# Shaping a minibinder for an mRNA interferase

A lone methionine, set on a strand among leucines, threonines and arginines, marks the site examined here on an mRNA interferase from Dubosiella newyorkensis. The binder is a 64-residue miniprotein with two helices joined by a loop.

Target sequence, which may be one domain of the protein: MNMGYNQGDIVWADFGPVRGHEQDGRRPALIISNHLLNQTGMYSVCPISTTTRRYPTYIELDGRTTTQGVIMADQNRTVNLARRNARKIEECPLDILEEVIRTIDELHAIL

Starting binder: MTEKEKELLQILKNIKGLSMVLWQFVNPTKIDPSLSEKERLEQIPILIGLIEGQWKKFEEVFNR

Backbone model:
């Protein structure tokens, strides 16, 4: 089993339905869930992409991280990282993490 | 903000987050295809238990 991961960690993990040798299914993702969920081995994550497409739900990483791209807050999902060959890359800056969580919260609110 | 109010707010945030995850496990339009049916079914009662625990903690803090 992999070591536990924490809210705010950027991890590499396999996200395809079938793991392959190609890079298609292995992507960086930001962990947004806290210890209550994470202790179960399940993690809520947002994939990170180098897409040039811009939506209001995409939050840009900046020069404080080696990981490049946008955090796609609208595409969050809950996964078992132990089955995804996960590895921690780095920690996301807190202000970016808070913006991602705020964006997700706003997308799911019924106003 | 008092320490009691801060604690109550954190519990509510935990409930909201856990409920969003539960929603993803049961909503047919939001089911993540990377999770197997077995994984979803095994996690649902665990998530319910975590949410119930947070509501119980909320009540205890509120009544102090």
């Amino acid at each position: 089993m992999n070591m536990g991961y924490n809210q705010g960690d950027i991890v590499w993990a396999d996200f395809g339905p079938v793991r392959g040798h190609e890079q298609d299914g292995r992507r960086p993702a930001l962990i947004i869930s806290n210890h209550l969920l994470n202790q179960t081995g399940m993690y809520s994550v947002c994939p990170i992409s180098t897409t040039t497409r811009r939506y209001p739900t995409y939050i840009e990483l900046d020069g404080r991280t080696t990981t490049q791209g946008v955090i796609m807050a609208d595409q969050n999902r809950t996964v078992n990282l132990a089955r995804r060959n996960a590895r921690k890359i780095e920690e996301c800056p807190l202000d970016i993490l808070e913006e991602v969580i705020r964006t997700i919260d706003e997308l799911h609110a019924i106003l | 903000m008092t320490e009691k109010e801060k604690e109550l707010l954190q519990i509510l945030k935990n409930i909201k987050g856990l409920s969003m995850v539960l929603w993803q496990f049961v909503n047919p339009t939001k089911i993540d295809p990377s999770l197997s049916e077995k994984e979803r079914l095994e996690q649902i009662p665990i998530l319910i238990g975590l949410i119930e625990g947070q509501w119980k903690k909320f009540e205890e803090v509120f009544n102090r």

Every structure here comes from a model, and every effect on binding is computed rather than measured. Each trial makes one mutation in the current lead, the best design so far, and is judged against it.

## The second helix and its neighboring loop

What happens when E39I replaces an acid in the binder's second helix with a branched hydrocarbon? The starting design has no reliable placement on the target, so Glu39 has no known partners. The mutation is predicted to be damaging. The variant cannot be placed reliably either, leaving no contacts to explain the result, and Glu39 stays.

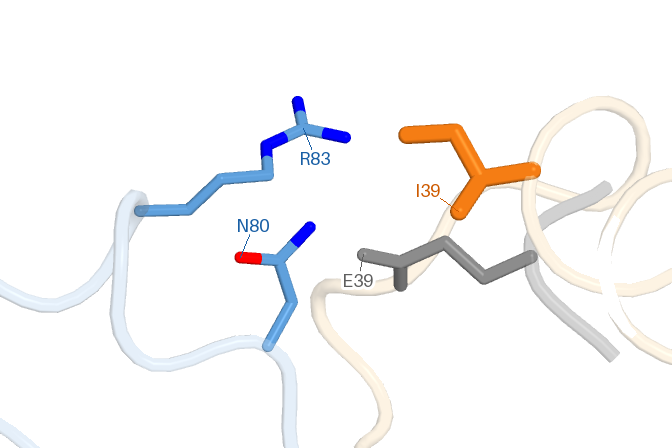
E39I near target Asn80 and Arg83, with the old side chain in gray, the new one in orange and target residues in blue. Here and below, any dashes link polar atoms that lie close in one sampled model; a bond that most other predictions lack is treated as absent in the text.

How does Q43F fare, one turn along the same helix? Gln43 likewise has no partners that can be assigned. This mutation is predicted to stabilize the complex, and the variant becomes the current lead. The binder now takes up a definite position, with Phe43 resting against target Leu37, Thr40 and Met42. A broad aromatic ring probably covers this largely nonpolar patch better than a polar amide can.

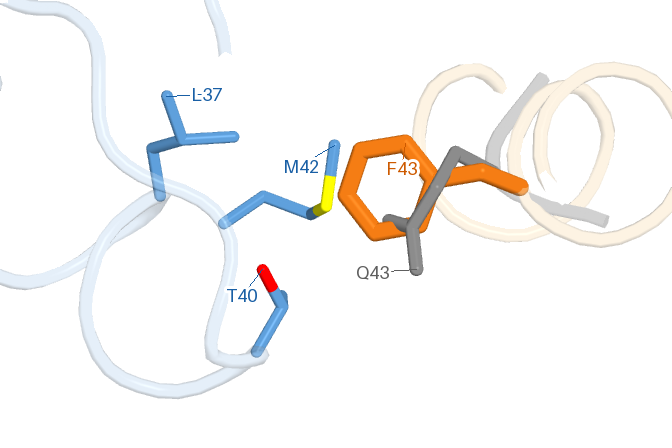
Q43F with target Leu37, Thr40 and Met42.

What does L35M do in the binder's loop, where Leu35 leans on target Met42? The swap is predicted to be tolerated, with no clear gain, so the leucine is kept. Met35 touches the same target residue, suggesting that in this setting either greasy side chain can fill the space.

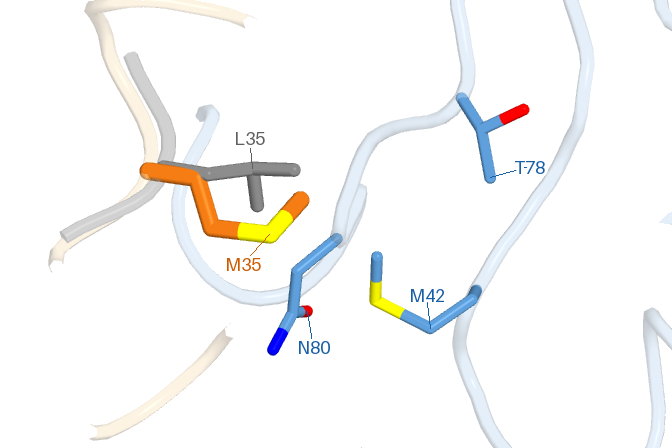
L35M with target Met42, Thr78 and Asn80.

How does the second helix respond to L50H? Binder Leu50 only grazes target Leu36, Gln39 and Thr40. The histidine variant is expected to be a much weaker binder and is set aside. It no longer settles into a reliable position. Such light contacts hardly explain so large an effect, although a polar side chain may sit badly beside target Leu36 or disturb the packing between the binder's helices.

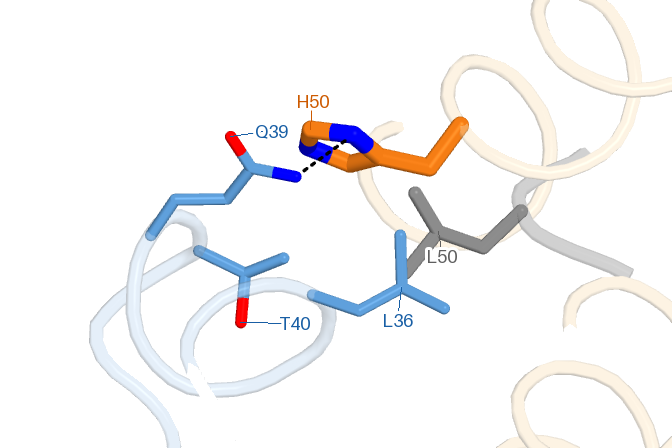
L50H with target Leu36, Gln39 and Thr40.

## Along both helices

What follows from Q24R in the binder's first helix, where Gln24 hydrogen-bonds to target Thr78? The mutation is predicted to be severely damaging, and Gln24 remains. The model loses track of where the binder belongs. Glutamine can both donate and accept hydrogen bonds, whereas arginine only donates, and its extra length and positive charge may be unwelcome near target Arg77.

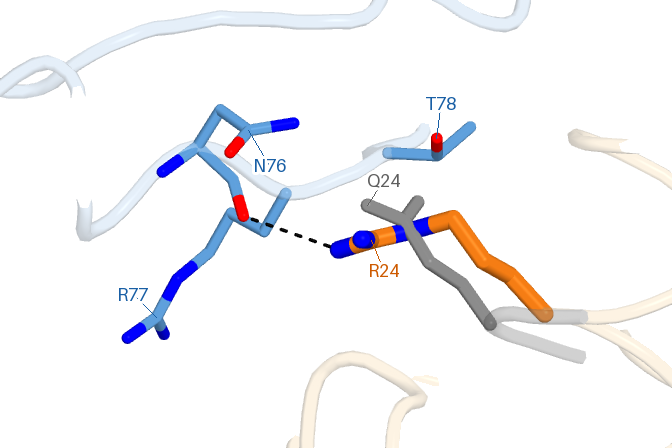
Q24R with target Asn76, Arg77 and Thr78.

What about E39Y, now that binder Glu39 can be seen forming a salt bridge with target Arg83? Tyrosine is predicted to destabilize the complex and is not adopted. No dependable arrangement emerges for the variant. Like isoleucine earlier, tyrosine removes the negative charge, so the likely lesson is that this position needs an acid to pair with the arginine.

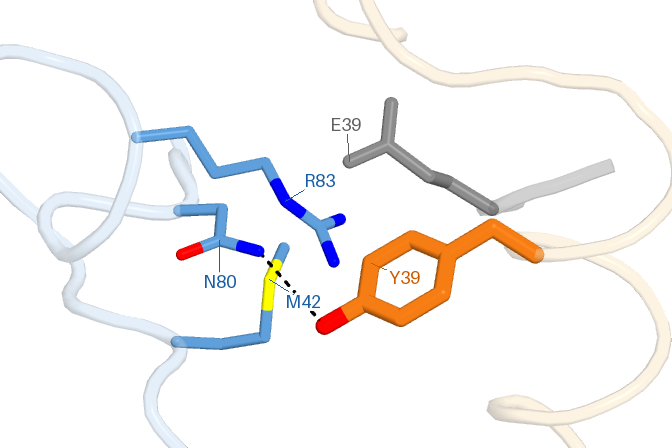
E39Y with target Met42, Asn80 and Arg83.

How much difference does the added hydroxyl of F25Y make? Phe25, in the binder's first helix, lies against target Met42. The tyrosine version is expected to be a weaker binder, so the current lead is unchanged. Tyr25 keeps no consistent contact with the target. A hydroxyl is costly to bury without a hydrogen-bonding partner, which may draw the ring away from the methionine.

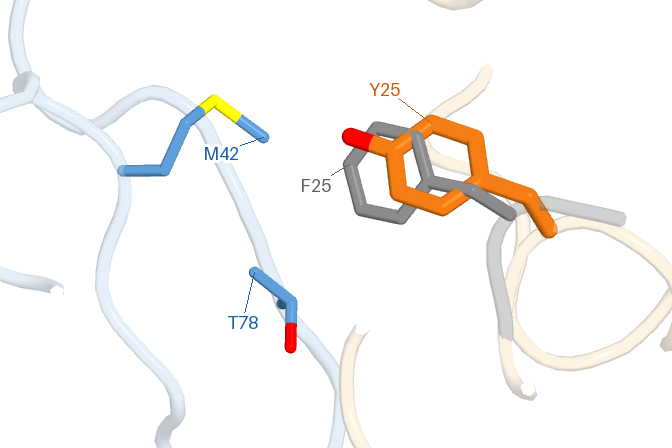
F25Y with target Met42 and Thr78.

What is the effect of Q54I in the binder's second helix, where Gln54 rests on target Leu36? The mutation is predicted to destabilize the complex sharply and is dropped. The variant has no trustworthy position on the target. Although a hydrocarbon might seem a natural neighbor for leucine, isoleucine branches close to the backbone and may not reproduce the reach and flexibility of glutamine.

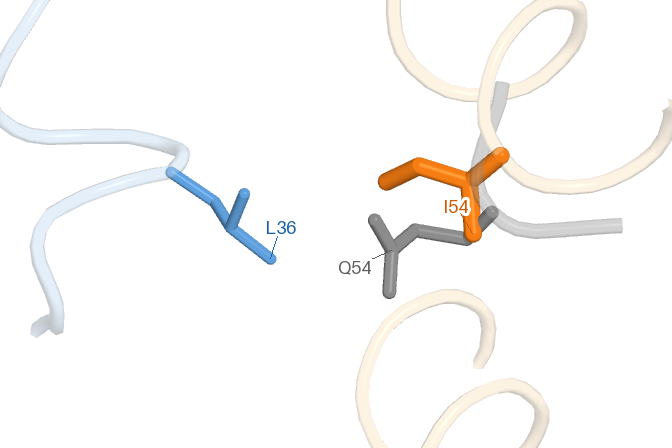
Q54I with target Leu36.

Where does N14D lead, trading an amide for an acid of similar shape? Asn14, in the binder's first helix, hydrogen-bonds to target Asn34 and touches Leu36. The mutation is predicted to be advantageous and joins Q43F in the current lead. Asp14 keeps those contacts, while binder Gln24 gains a hydrogen bond to the backbone of target Asn76. The benefit may come from a subtle shift of the helix, since the local contacts do not explain it.

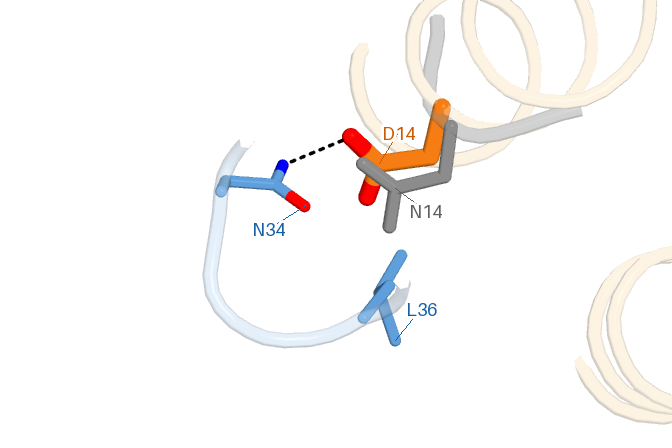
N14D with target Asn34 and Leu36.

## The connecting loop

What does P33E bring to the binder's loop, where Pro33 has no lasting contact with the target? It is predicted to stabilize the complex and is carried forward. Glu33 forms salt bridges with target Arg77 and Arg84, and its neighbors rearrange. Binder Asp32 gives up its salt bridge with Arg77 but now touches target Val79 and hydrogen-bonds to the backbone of Asn80. Binder Ser34 exchanges a hydrogen bond to target Arg84 for one from its own backbone to Arg83. An acid suits this positive surface, and removing proline's rigid ring probably helps the loop adjust.

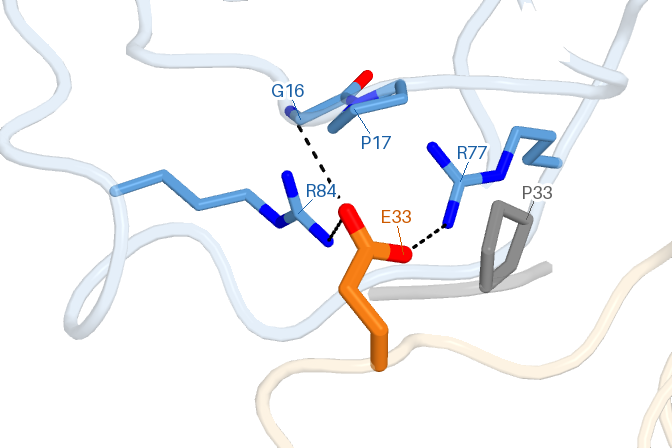
P33E with target Gly16, Pro17, Arg77 and Arg84.

How does L35M play out with Asp14 and Glu33 in place? Binder Leu35 still sits against target Met42. This time the mutation is predicted to be damaging, and leucine is retained. Met35 preserves the contact, but binder Glu33 loses its salt bridges with target Arg77 and Arg84. Binder Ser34 stops leaning on target Arg83 and regains its hydrogen bond to Arg84. Methionine seems to shift the loop, which may become costly only once Glu33 has salt bridges to lose.

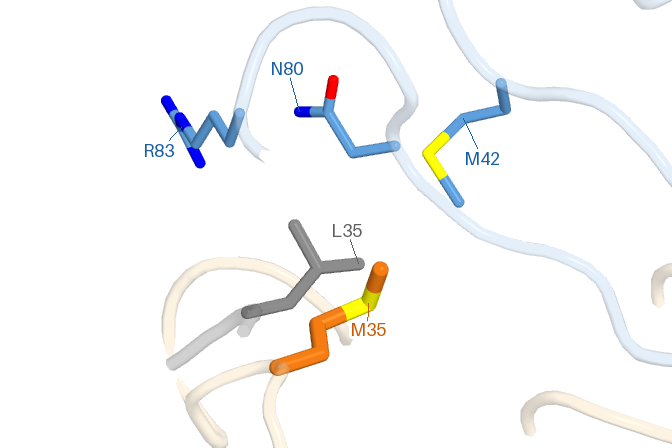
L35M with target Met42, Asn80 and Arg83.

What comes of P28G, near the start of the binder's loop? Pro28 makes no persistent contact with the target. The glycine variant is expected to be a much stronger binder and takes over as the current lead. Gly28 also stays clear of the target, but binder Lys30 and Asp32 now form backbone-to-backbone hydrogen bonds with target Thr78, and Lys30 also bonds to the backbone of Asp74. In exchange, binder Gln24 loses its bond to the Thr78 backbone, and Ser34 no longer presses against target Arg83. Glycine allows backbone angles that proline forbids, which plausibly lets the loop lie along the target's strand.

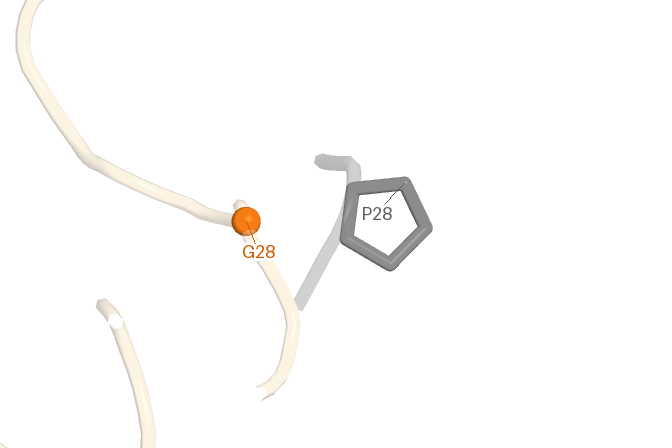
P28G, with the old binder laid onto the new pose and no target residue close enough to be drawn.

## Across the interface

How does the binder take Q24K, with Gln24 now hydrogen-bonding to target Asn76 and Thr78? Lysine is predicted to be highly damaging, so glutamine stays. The variant cannot be positioned with any certainty. The result echoes Q24R: both substitutes are long, positive and unable to accept a hydrogen bond, and both seem ill suited to a spot beside target Arg77.

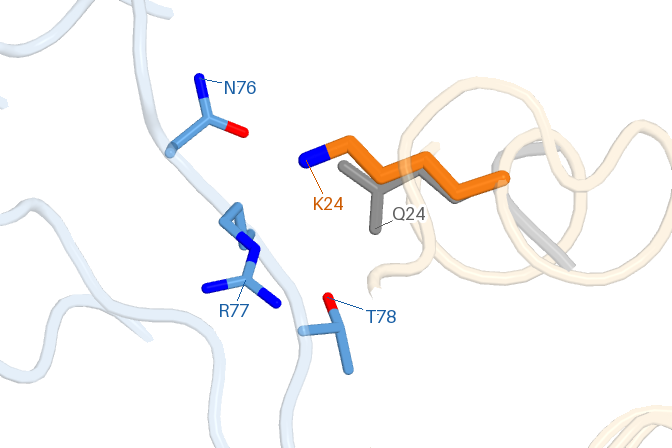
Q24K laid onto the earlier design's pose, with target Asn76, Arg77 and Thr78.

What does another acid in the loop do, when L35D replaces the leucine that touches target Met42? The mutation is predicted to destabilize the complex greatly and is not kept. Asp35 does form salt bridges with target Arg83 and Arg84, while binder Asp32 and Ser34 pick up contacts with Arg84. However, position 35 leaves Met42, binder Asp32 loses its hydrogen bonds to the backbones of target Thr78 and Asn80, and binder Lys16 loses its salt bridge with target Asp105. The arginines apparently pull the loop out of place, and the new charge pairs do not repay the loss.

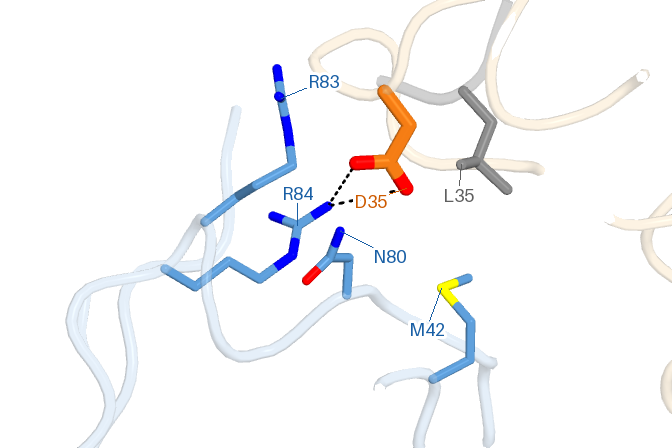
L35D with target Met42, Asn80, Arg83 and Arg84.

What happens when D14N restores the original residue in the binder's first helix? Asp14 hydrogen-bonds to target Asn34 and lies against Leu36. The reversal is predicted to be tolerated without being advantageous, so Asp14 remains. Asn14 makes the same contacts. The earlier benefit of the acid seems to depend on context, perhaps fading once the remodeled loop helps hold the binder in place.

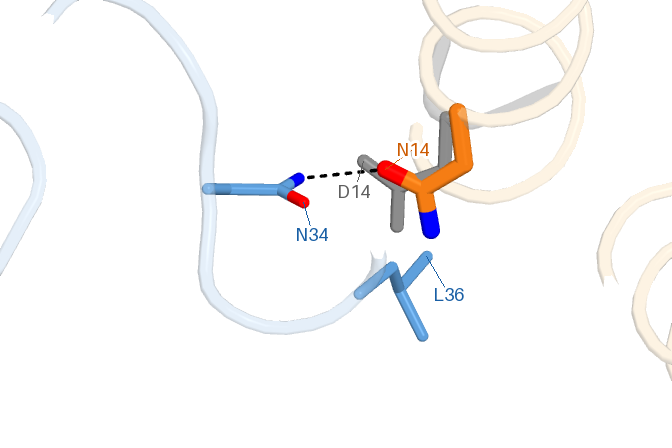
D14N with target Asn34 and Leu36.

How does L50K turn out in the binder's second helix, where Leu50 just brushes target Leu36, Gln39 and Thr40? The variant is expected to be a far weaker binder, and the current lead stands. As with histidine, no reliable placement is found. Both results suggest that this position needs a nonpolar side chain, possibly as much for the binder's own fold as for the interface.

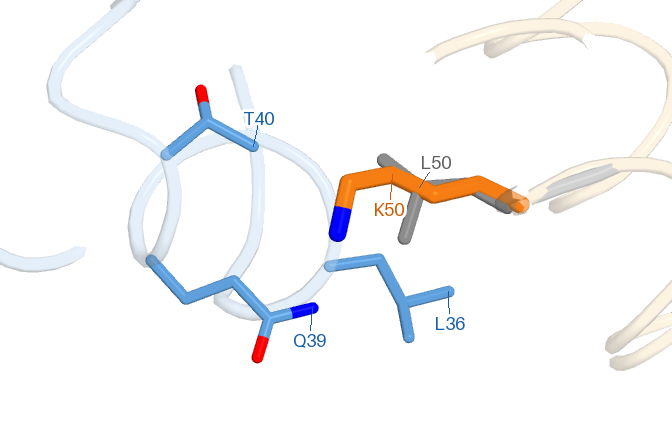
L50K laid onto the earlier design's pose, with target Leu36, Gln39 and Thr40.

## The assembled interface

The best design carries N14D, P28G, P33E and Q43F. It has a confidently modeled interface and is predicted to bind far more strongly than the starting design.

Final binder: MTEKEKELLQILKDIKGLSMVLWQFVNGTKIDESLSEKERLEFIPILIGLIEGQWKKFEEVFNR

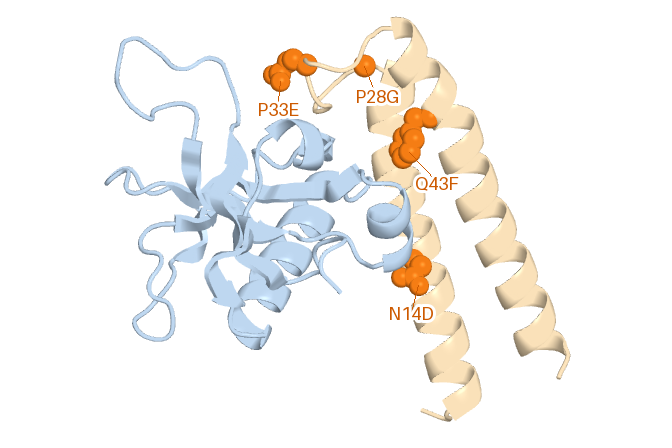
The final complex, with the target in pale blue, the binder in pale orange and the side chains that differ from the start as orange spheres.

## What this target wants

The predictions favor nonpolar cover over target Leu37, Thr40 and Met42. Binder Phe43 spans this patch, with Phe25 and Leu35 also meeting the methionine. Binder Leu18, Met20 and Val21 add contacts in the model, as does the Lys16 salt bridge, but none of these positions is tested.

Around the patch, the predictions favor acids at binder positions 33 and 39, facing target Arg77, Arg84 and Arg83. They also favor glycine at 28, which appears to let the loop pair its backbone with target Thr78. Glutamine is preferred at binder positions 24 and 54 and leucine at 50, while aspartate or asparagine serves at 14 in the final setting.

The computed results argue against positive charge at binder position 24, a hydroxyl on the ring at 25, loss of the acid at 39, polar side chains at 50 and isoleucine at 54. At 35, they discourage methionine once Glu33 is present, and above all an acid that trades contact with target Met42 for extra salt bridges.